Mutating a helical minibinder against a CARD domain

The surface covered by this binder combined a loop bearing proline and tryptophan with a helical face rich in charged side chains. It belonged to a CARD domain-containing protein from Percomorphaceae, and the 81-residue minibinder met it with its second and third helices. All structures and binding outcomes described here were estimated by computation, and none was measured.

Target sequence: MTSIISEPGWHFVDRHRIALIDRVSDTVAILDKLLDKGLISEERFDAVRALNTTQDQMREIIKSVKSTNAAKDAFYEILNGMKALMPLMSELEGSQ

Starting binder: SPRAFVRAYMRRIERGRRKLERAIENGDARAARRLFRVLRNIADKMEDDLDAAGVSYDEIDEVDRYLNAIMEEVSAAMAAL

Predicted starting complex, target first:
């Protein structure tokens, strides 16, 4: 099936939270895609974009999507669709 | 105090780990899955609770790494059930 949720039901976003915070810098692109999908408000988009570091931005992005598996799935799909993140995503999926 | 919250969460994590390890030792796959879900729920709530208590993001991340390492080890052991 997909590797989004590993056995025993541990979502990719939760398992790799620290790595995503530390290693993803394309936060504005992610915010744009989240806004387009209706997963964050324009108010939330502006607030997160105003944060000084990509680490802080990524922390807030993850907080915005962690409430449901559906939102985490959408976030995973965004990450998996970004060519710049392909090496990271391949690495994280391999580590399981 | 912030340190007291961290210590309380560390005790909860350790207690959950011991219970889960016992379920694995007993070959009780259903109990192990339930107890892993308890650990996962602790992890999900922990960031928000520690942040609200004034714990720094650096310390929250350290606790998260510790819990993550436990869950990685245990999930591998559960896969053998």
């Amino acid at each position: 099936m997909t590797s989004i949720i590993s056995e025993p039901g541990w979502h990719f976003v939760d398992r790799h939270r620290i790595a995503l915070i530390d290693r993803v810098s394309d936060t504005v692109a992610i915010l744009d895609k989240l806004l387009d999908k209706g997963l964050i408000s324009e108010e939330r988009f502006d607030a997160v974009r105003a944060l000084n570091t990509t680490q802080d931005q990524m922390r807030e992005i993850i907080k915005s999507v962690k409430s449901t598996n559906a939102a985490k799935d959408a976030f995973y799909e965004i990450l998996n669709g970004m060519k710049a993140l392909m090496p990271l995503m391949s690495e994280l999926e391999g580590s399981q | 105090s912030p340190r007291a919250f961290v210590r309380a969460y560390m005790r909860r994590i350790e207690r959950g780990r011991r219970k889960l390890e016992r379920a694995i030792e007993n070959g009780d796959a259903r109990a192990a899955r339930r107890l892993f879900r308890v650990l996962r729920n602790i992890a999900d709530k922990m960031e928000d609770d520690l942040d609200a208590a004034g714990v720094s993001y650096d310390e929250i991340d350290e606790v998260d790494r510790y819990l993550n390492a436990i869950m990685e080890e245990v999930s591998a052991a559960m896969a053998a059930l």

At the start, binder F36, R40, N68, M71 and E72 surrounded W10 in the target's loop, while binder E47, D48, D51, D61 and D64 formed salt bridges with a basic patch made of target R17, R59, K63 and K66. Each design was made from, and compared with, the best one so far, called the reference. Mutations always refer to the binder.

With F36M, predicted affinity fell steeply. The phenylalanine, on helix 2, had rested against target P8 and W10, and the mutant could not be placed reliably on the target. A flexible methionine may be a poor substitute for a flat ring beside proline and tryptophan.

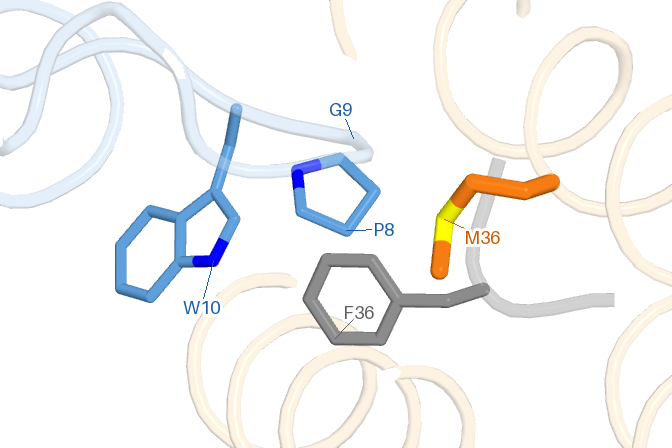
F36M is shown near target P8, G9 and W10, with the old side chain gray, the new one orange and target residues blue. Only one of the repeated predictions is pictured each time, with dashes for its possible hydrogen bonds; a bond that most other predictions lack is treated as absent in the text.

M71L, on helix 3, was predicted to be neutral. Leucine touched target W10 as methionine had, so either hydrophobic side chain seemed adequate here. Binder E47 and D51 lost their salt bridges to target K66 and K63 without evident cost, and the reference stayed unchanged.

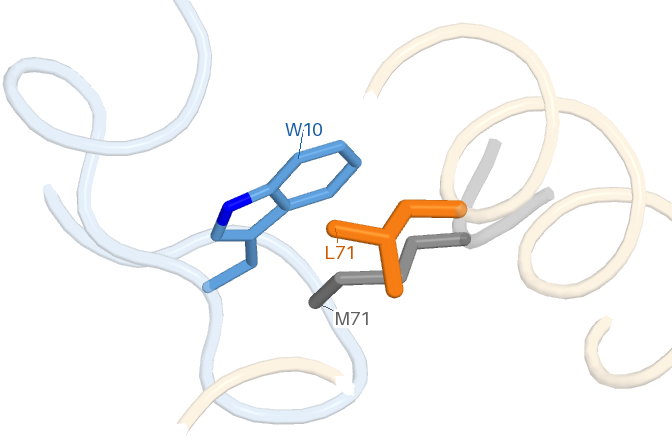
M71L is shown beside target W10.

A43F gave a better predicted binder. The alanine on helix 2 had made no steady contact, whereas phenylalanine reached target W10 and D14. Binder F36 and R40 gave up their packing against W10, but the larger ring probably compensated by filling unused space at the interface. This design became the reference.

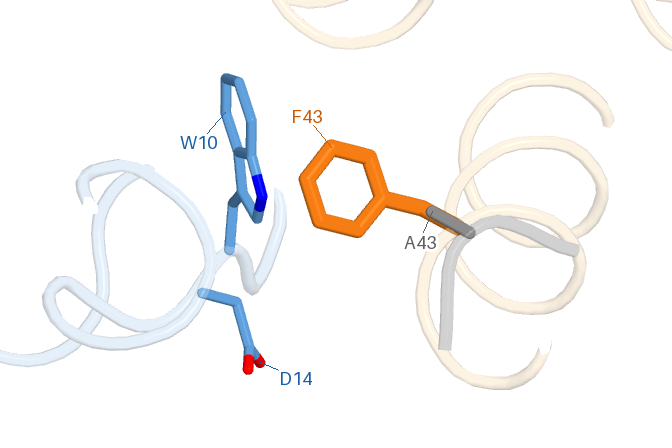
A43F is shown with target W10 and D14.

M71L, repeated with F43 present, scored below the reference. Leucine again met target W10, but binder M78 lost contact with target P8. The branched side chain may have fitted less easily around the tryptophan now, a reminder that a mutation's effect can depend on its neighbors.

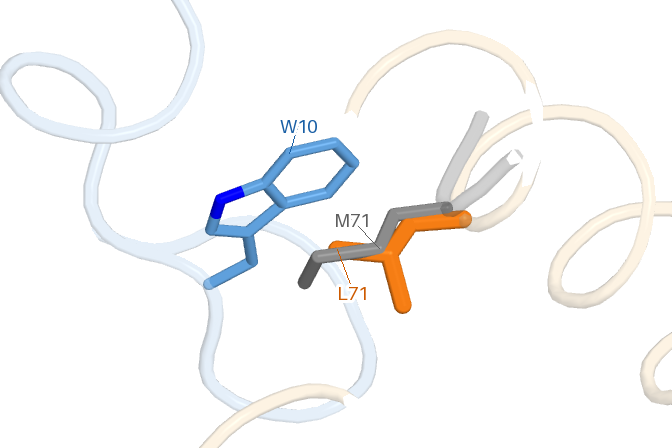
M71L is drawn next to target W10.

D51Y was expected to reduce affinity. Aspartate on helix 2 had paired with target K63, and tyrosine found no lasting partner. Contacts gained elsewhere, including binder R33 with target E7, apparently did not repay the lost charge pair.

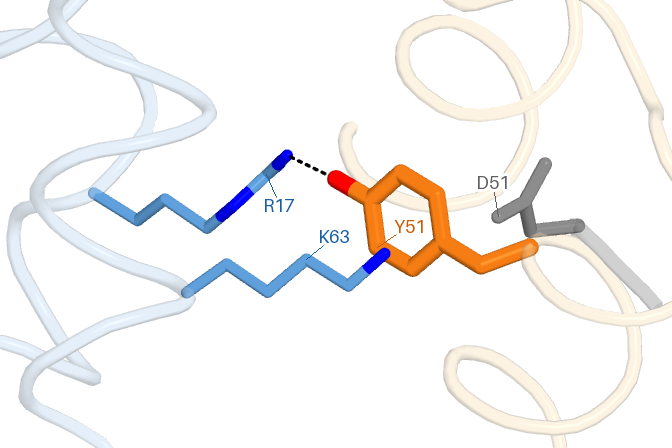
D51Y is shown with target R17 and K63.

N68E was predicted to be strongly deleterious. Asparagine on helix 3 had lain against target W10 and hydrogen-bonded to the backbone of target R15. Glutamate did neither and touched target I18 instead. It is longer and lacks the amide's hydrogen-bond donor, which probably made it unsuitable for that site.

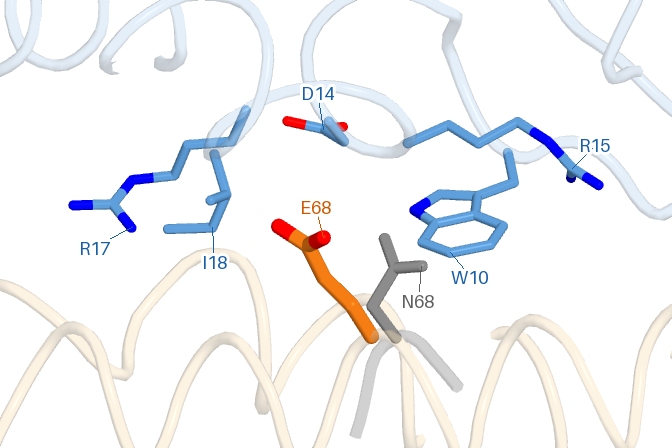
N68E is shown among target W10, D14, R15, R17 and I18.

Y57N+D64Y+S75D, all on helix 3, scored far below the reference. N57 kept contact with target R59 but lost the tyrosine's hydrogen bond to target K63. Y64 lay against target R17 and I18, giving up the salt bridge to R17. D75 traded a hydrogen bond to the backbone of target E7 for a salt bridge with target R15. The loss could not be assigned to any one exchange.

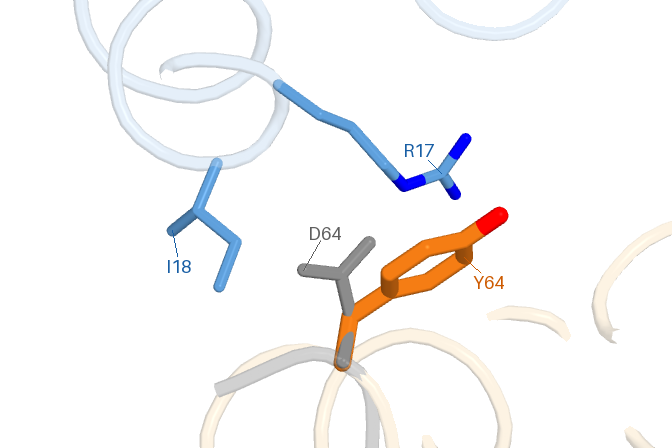
D64Y is shown beside target R17 and I18.

Y57L made a much poorer predicted binder. Tyrosine had leaned on target R59 and hydrogen-bonded to target K63, and with leucine no dependable binding arrangement emerged. Leucine has no polar group, which may matter amid so many charges.

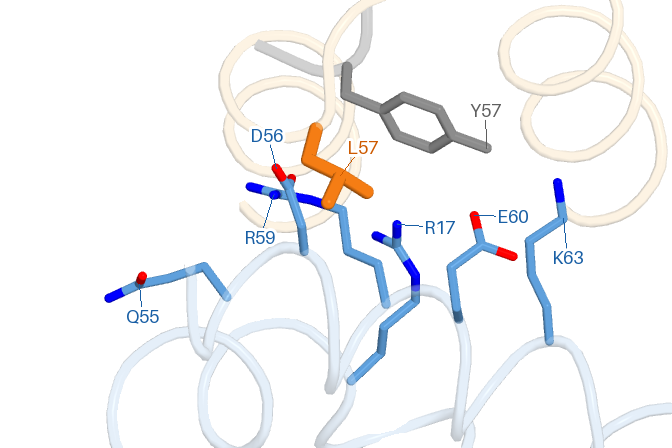
Y57L is overlaid on the earlier design's pose, near target D56, R59, E60 and K63.

Predicted affinity also dropped sharply with D48Y. The helix 2 aspartate had formed a salt bridge with target K66, while tyrosine only grazed target K63. Binder E47 lost its own bridge to K66 too, suggesting that this lysine was best served by acidic partners.

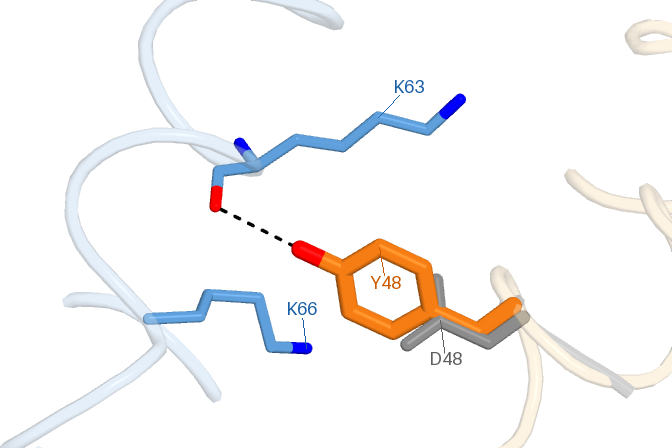
D48Y is shown with target K63 and K66.

F36W+E47R+E72W was expected to reduce affinity greatly. In the reference, F36 touched target P8, E47 paired with target R17 and K66, and E72 met target W10 and R15. The mutant complex was too uncertain for its contacts to be read. Repulsion of R47 by the basic patch and crowding by the tryptophans were both plausible causes.

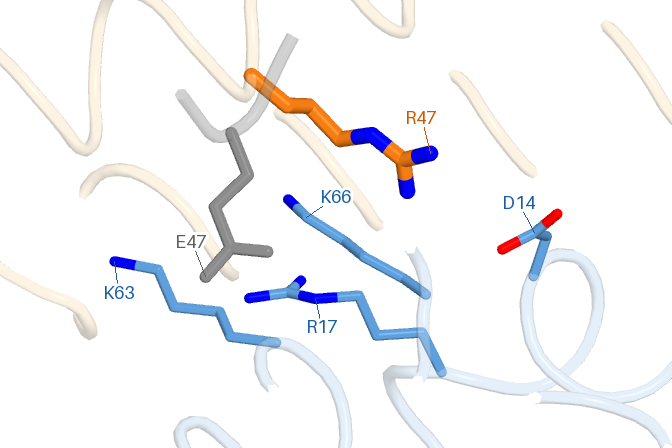
E47R is overlaid on the earlier design's pose, with target D14, R17, K63 and K66.

N68L scored far below the reference, and no trustworthy complex was obtained. Leucine is close to asparagine in size, but its side chain cannot hydrogen-bond to the backbone of target R15. Hydrophobic contact with target W10 was therefore probably not enough at this position.

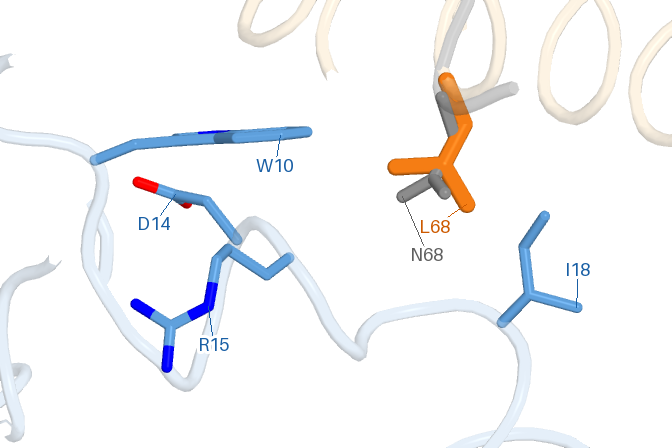
N68L is shown with target W10, D14, R15 and I18.

F36Y lowered predicted affinity. Phenylalanine had sat against target P8, whereas tyrosine merely brushed target W10, and binder N68 and E72 lost their contact with that tryptophan. The added hydroxyl seemed enough to disturb the fit around the loop.

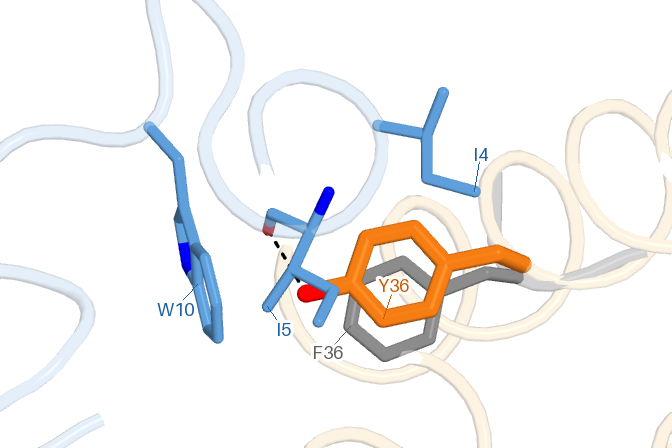
F36Y is shown near target I4, I5 and W10, with the old binder overlaid on the new pose.

F36A+D61E+R65A was predicted to be highly deleterious. It removed the ring that touched target P8, lengthened the acid that paired with target R17 and R59, and deleted the arginine that met target I18 and D22. The binder could not be positioned with confidence, and the separate effects remained unknown.

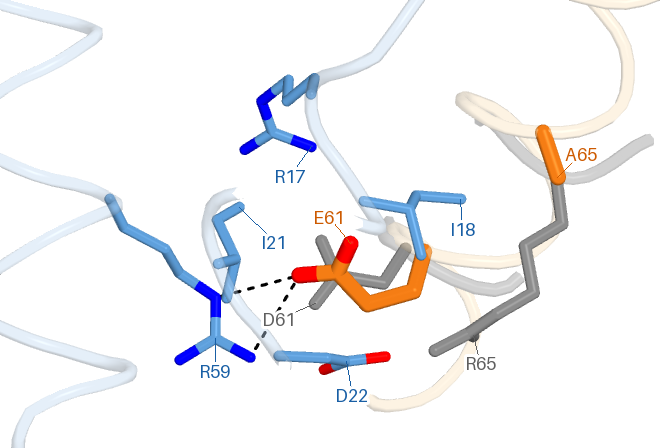
D61E and R65A are shown with target R17, I18, I21, D22 and R59.

N68D produced a far poorer predicted binder, again without a reliable placement. Aspartate keeps the shape of asparagine but replaces its amide with a negative charge. This supported the inference that N68 donated a hydrogen bond to the backbone of target R15, although repulsion from nearby target D14 could also have contributed.

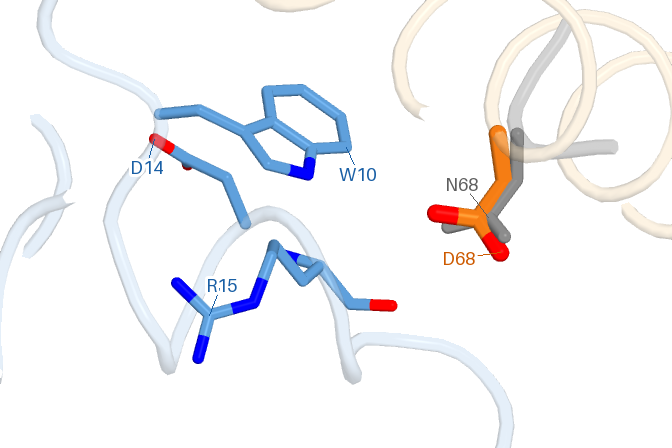
N68D is shown beside target W10, D14 and R15.

With D51E+Y57R+E72R, predicted affinity fell a long way. E51 preserved the salt bridge to target K63. R72 lost the bridge to target R15 but stayed against W10 and made hydrogen bonds to the target's R15, H16 and Q96. R57 brought positive charge close to target R17 and R59, and binder E47 and D61 lost bridges to the basic patch. Repulsion there was a likely factor, though it was not isolated.

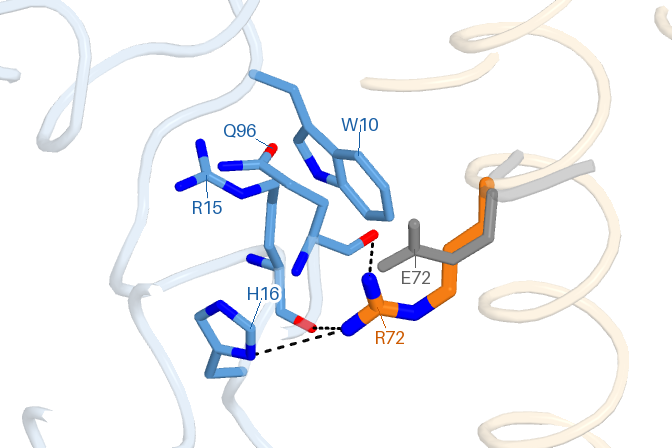
E72R is shown with target W10, R15, H16 and Q96.

N68F was expected to weaken binding severely, and it yielded no credible bound arrangement. A ring might seem a good neighbor for target W10, but phenylalanine could not replace the hydrogen bond to the backbone of target R15 and may have been too bulky.

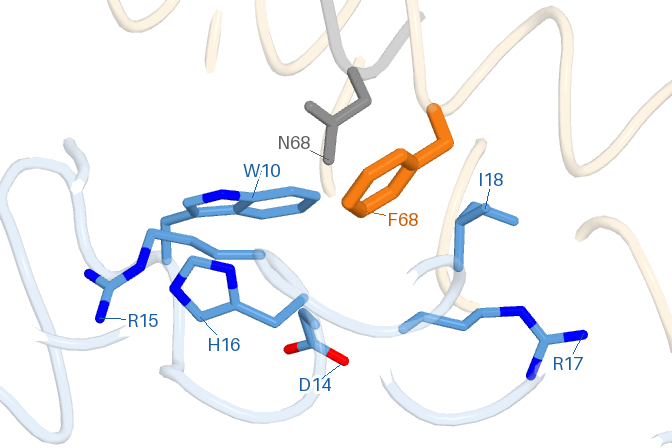
N68F is shown among target W10, D14, R15, H16, R17 and I18.

With R40L+Y57N+D64Y, predicted affinity rose. On helix 2, L40 exchanged the arginine's hydrogen bond to the backbone of target G9 for hydrophobic contact with target W10, which binder F36 also regained. N57 stayed against target R59 and hydrogen-bonded to target D56 in place of K63. Y64 gave up a salt bridge and lay along target R17 and I18. Y57N and D64Y had fared badly alongside S75D, so adding L40, keeping S75, or both seemed to make the difference. All three mutations passed into the new reference.

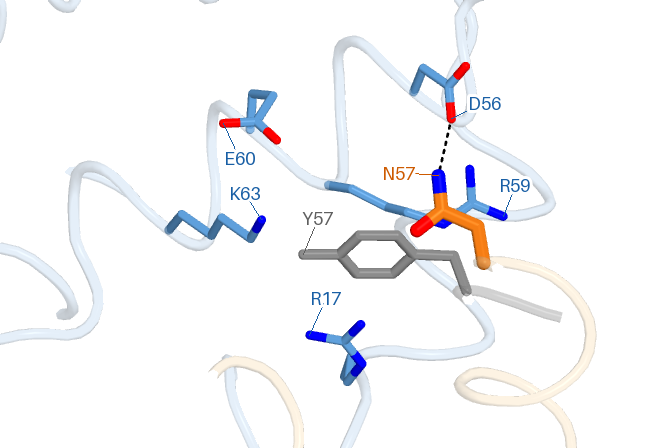
Y57N is shown with target R17, D56, R59, E60 and K63.

L40R+A69E+S75D scored far below that reference. The restored arginine still touched target W10, and binder position 69 made no steady contact before or after. Serine 75 had only skimmed target P8 and R15, whereas aspartate bonded to target W10 and R15. Meanwhile binder F43 shifted from target D14 and R17 to W10, and binder R65 lost its bridge to target D22. Both designs containing D75 lost that bridge, but both also carried R40, so the cause stayed unresolved.

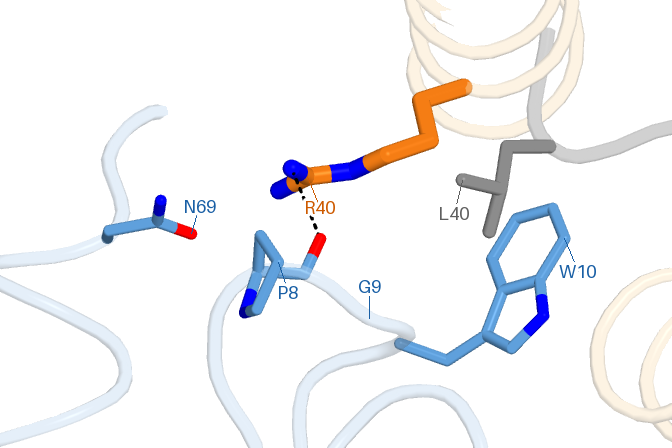
L40R is shown near target P8, G9, W10 and N69.

The best design overall carried R40L+A43F+Y57N+D64Y. It was a far better predicted binder than the starting design, and its interface was modelled with confidence.

Final binder: SPRAFVRAYMRRIERGRRKLERAIENGDARAARRLFRVLLNIFDKMEDDLDAAGVSNDEIDEVYRYLNAIMEEVSAAMAAL

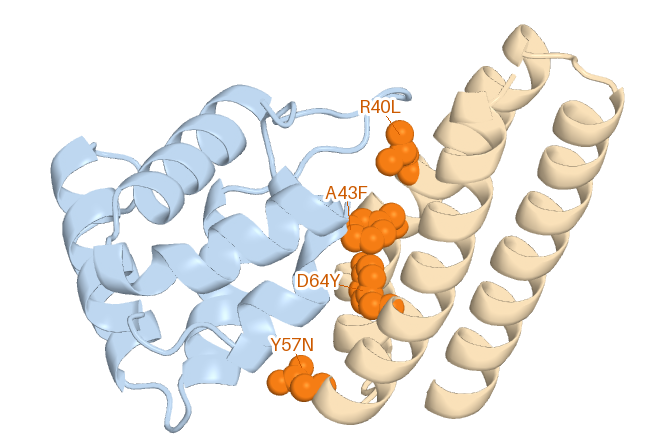
The final complex is shown with the target pale blue, the binder pale orange and the side chains changed by R40L+A43F+Y57N+D64Y as orange spheres.

Taken together, the predictions favored a close hydrophobic fit around target P8 and W10, supplied by binder F36, L40, M71 and M78, with F43 covering the adjacent helical surface. Of the retained mutations, only A43F was shown to raise predicted affinity by itself. Position 36 did best as phenylalanine, and position 68 called for asparagine, whose small neutral amide reached the backbone of target R15. Acidic and hydrophobic replacements at 68 were all strongly disfavored.

Along the charged face, the predictions favored acids at binder positions 47, 48, 51 and 61 opposite target R17, R59, K63 and K66, with binder R65 opposite target D22. A neutral polar residue suited position 57, and tyrosine at 64 was favored in company with L40 and N57. They argued against tyrosine in place of the acids at 48 and 51 and against leucine at 57. Less certainly, because the evidence came from combined mutations, they also argued against aspartate at 75 and positive charge facing the basic patch.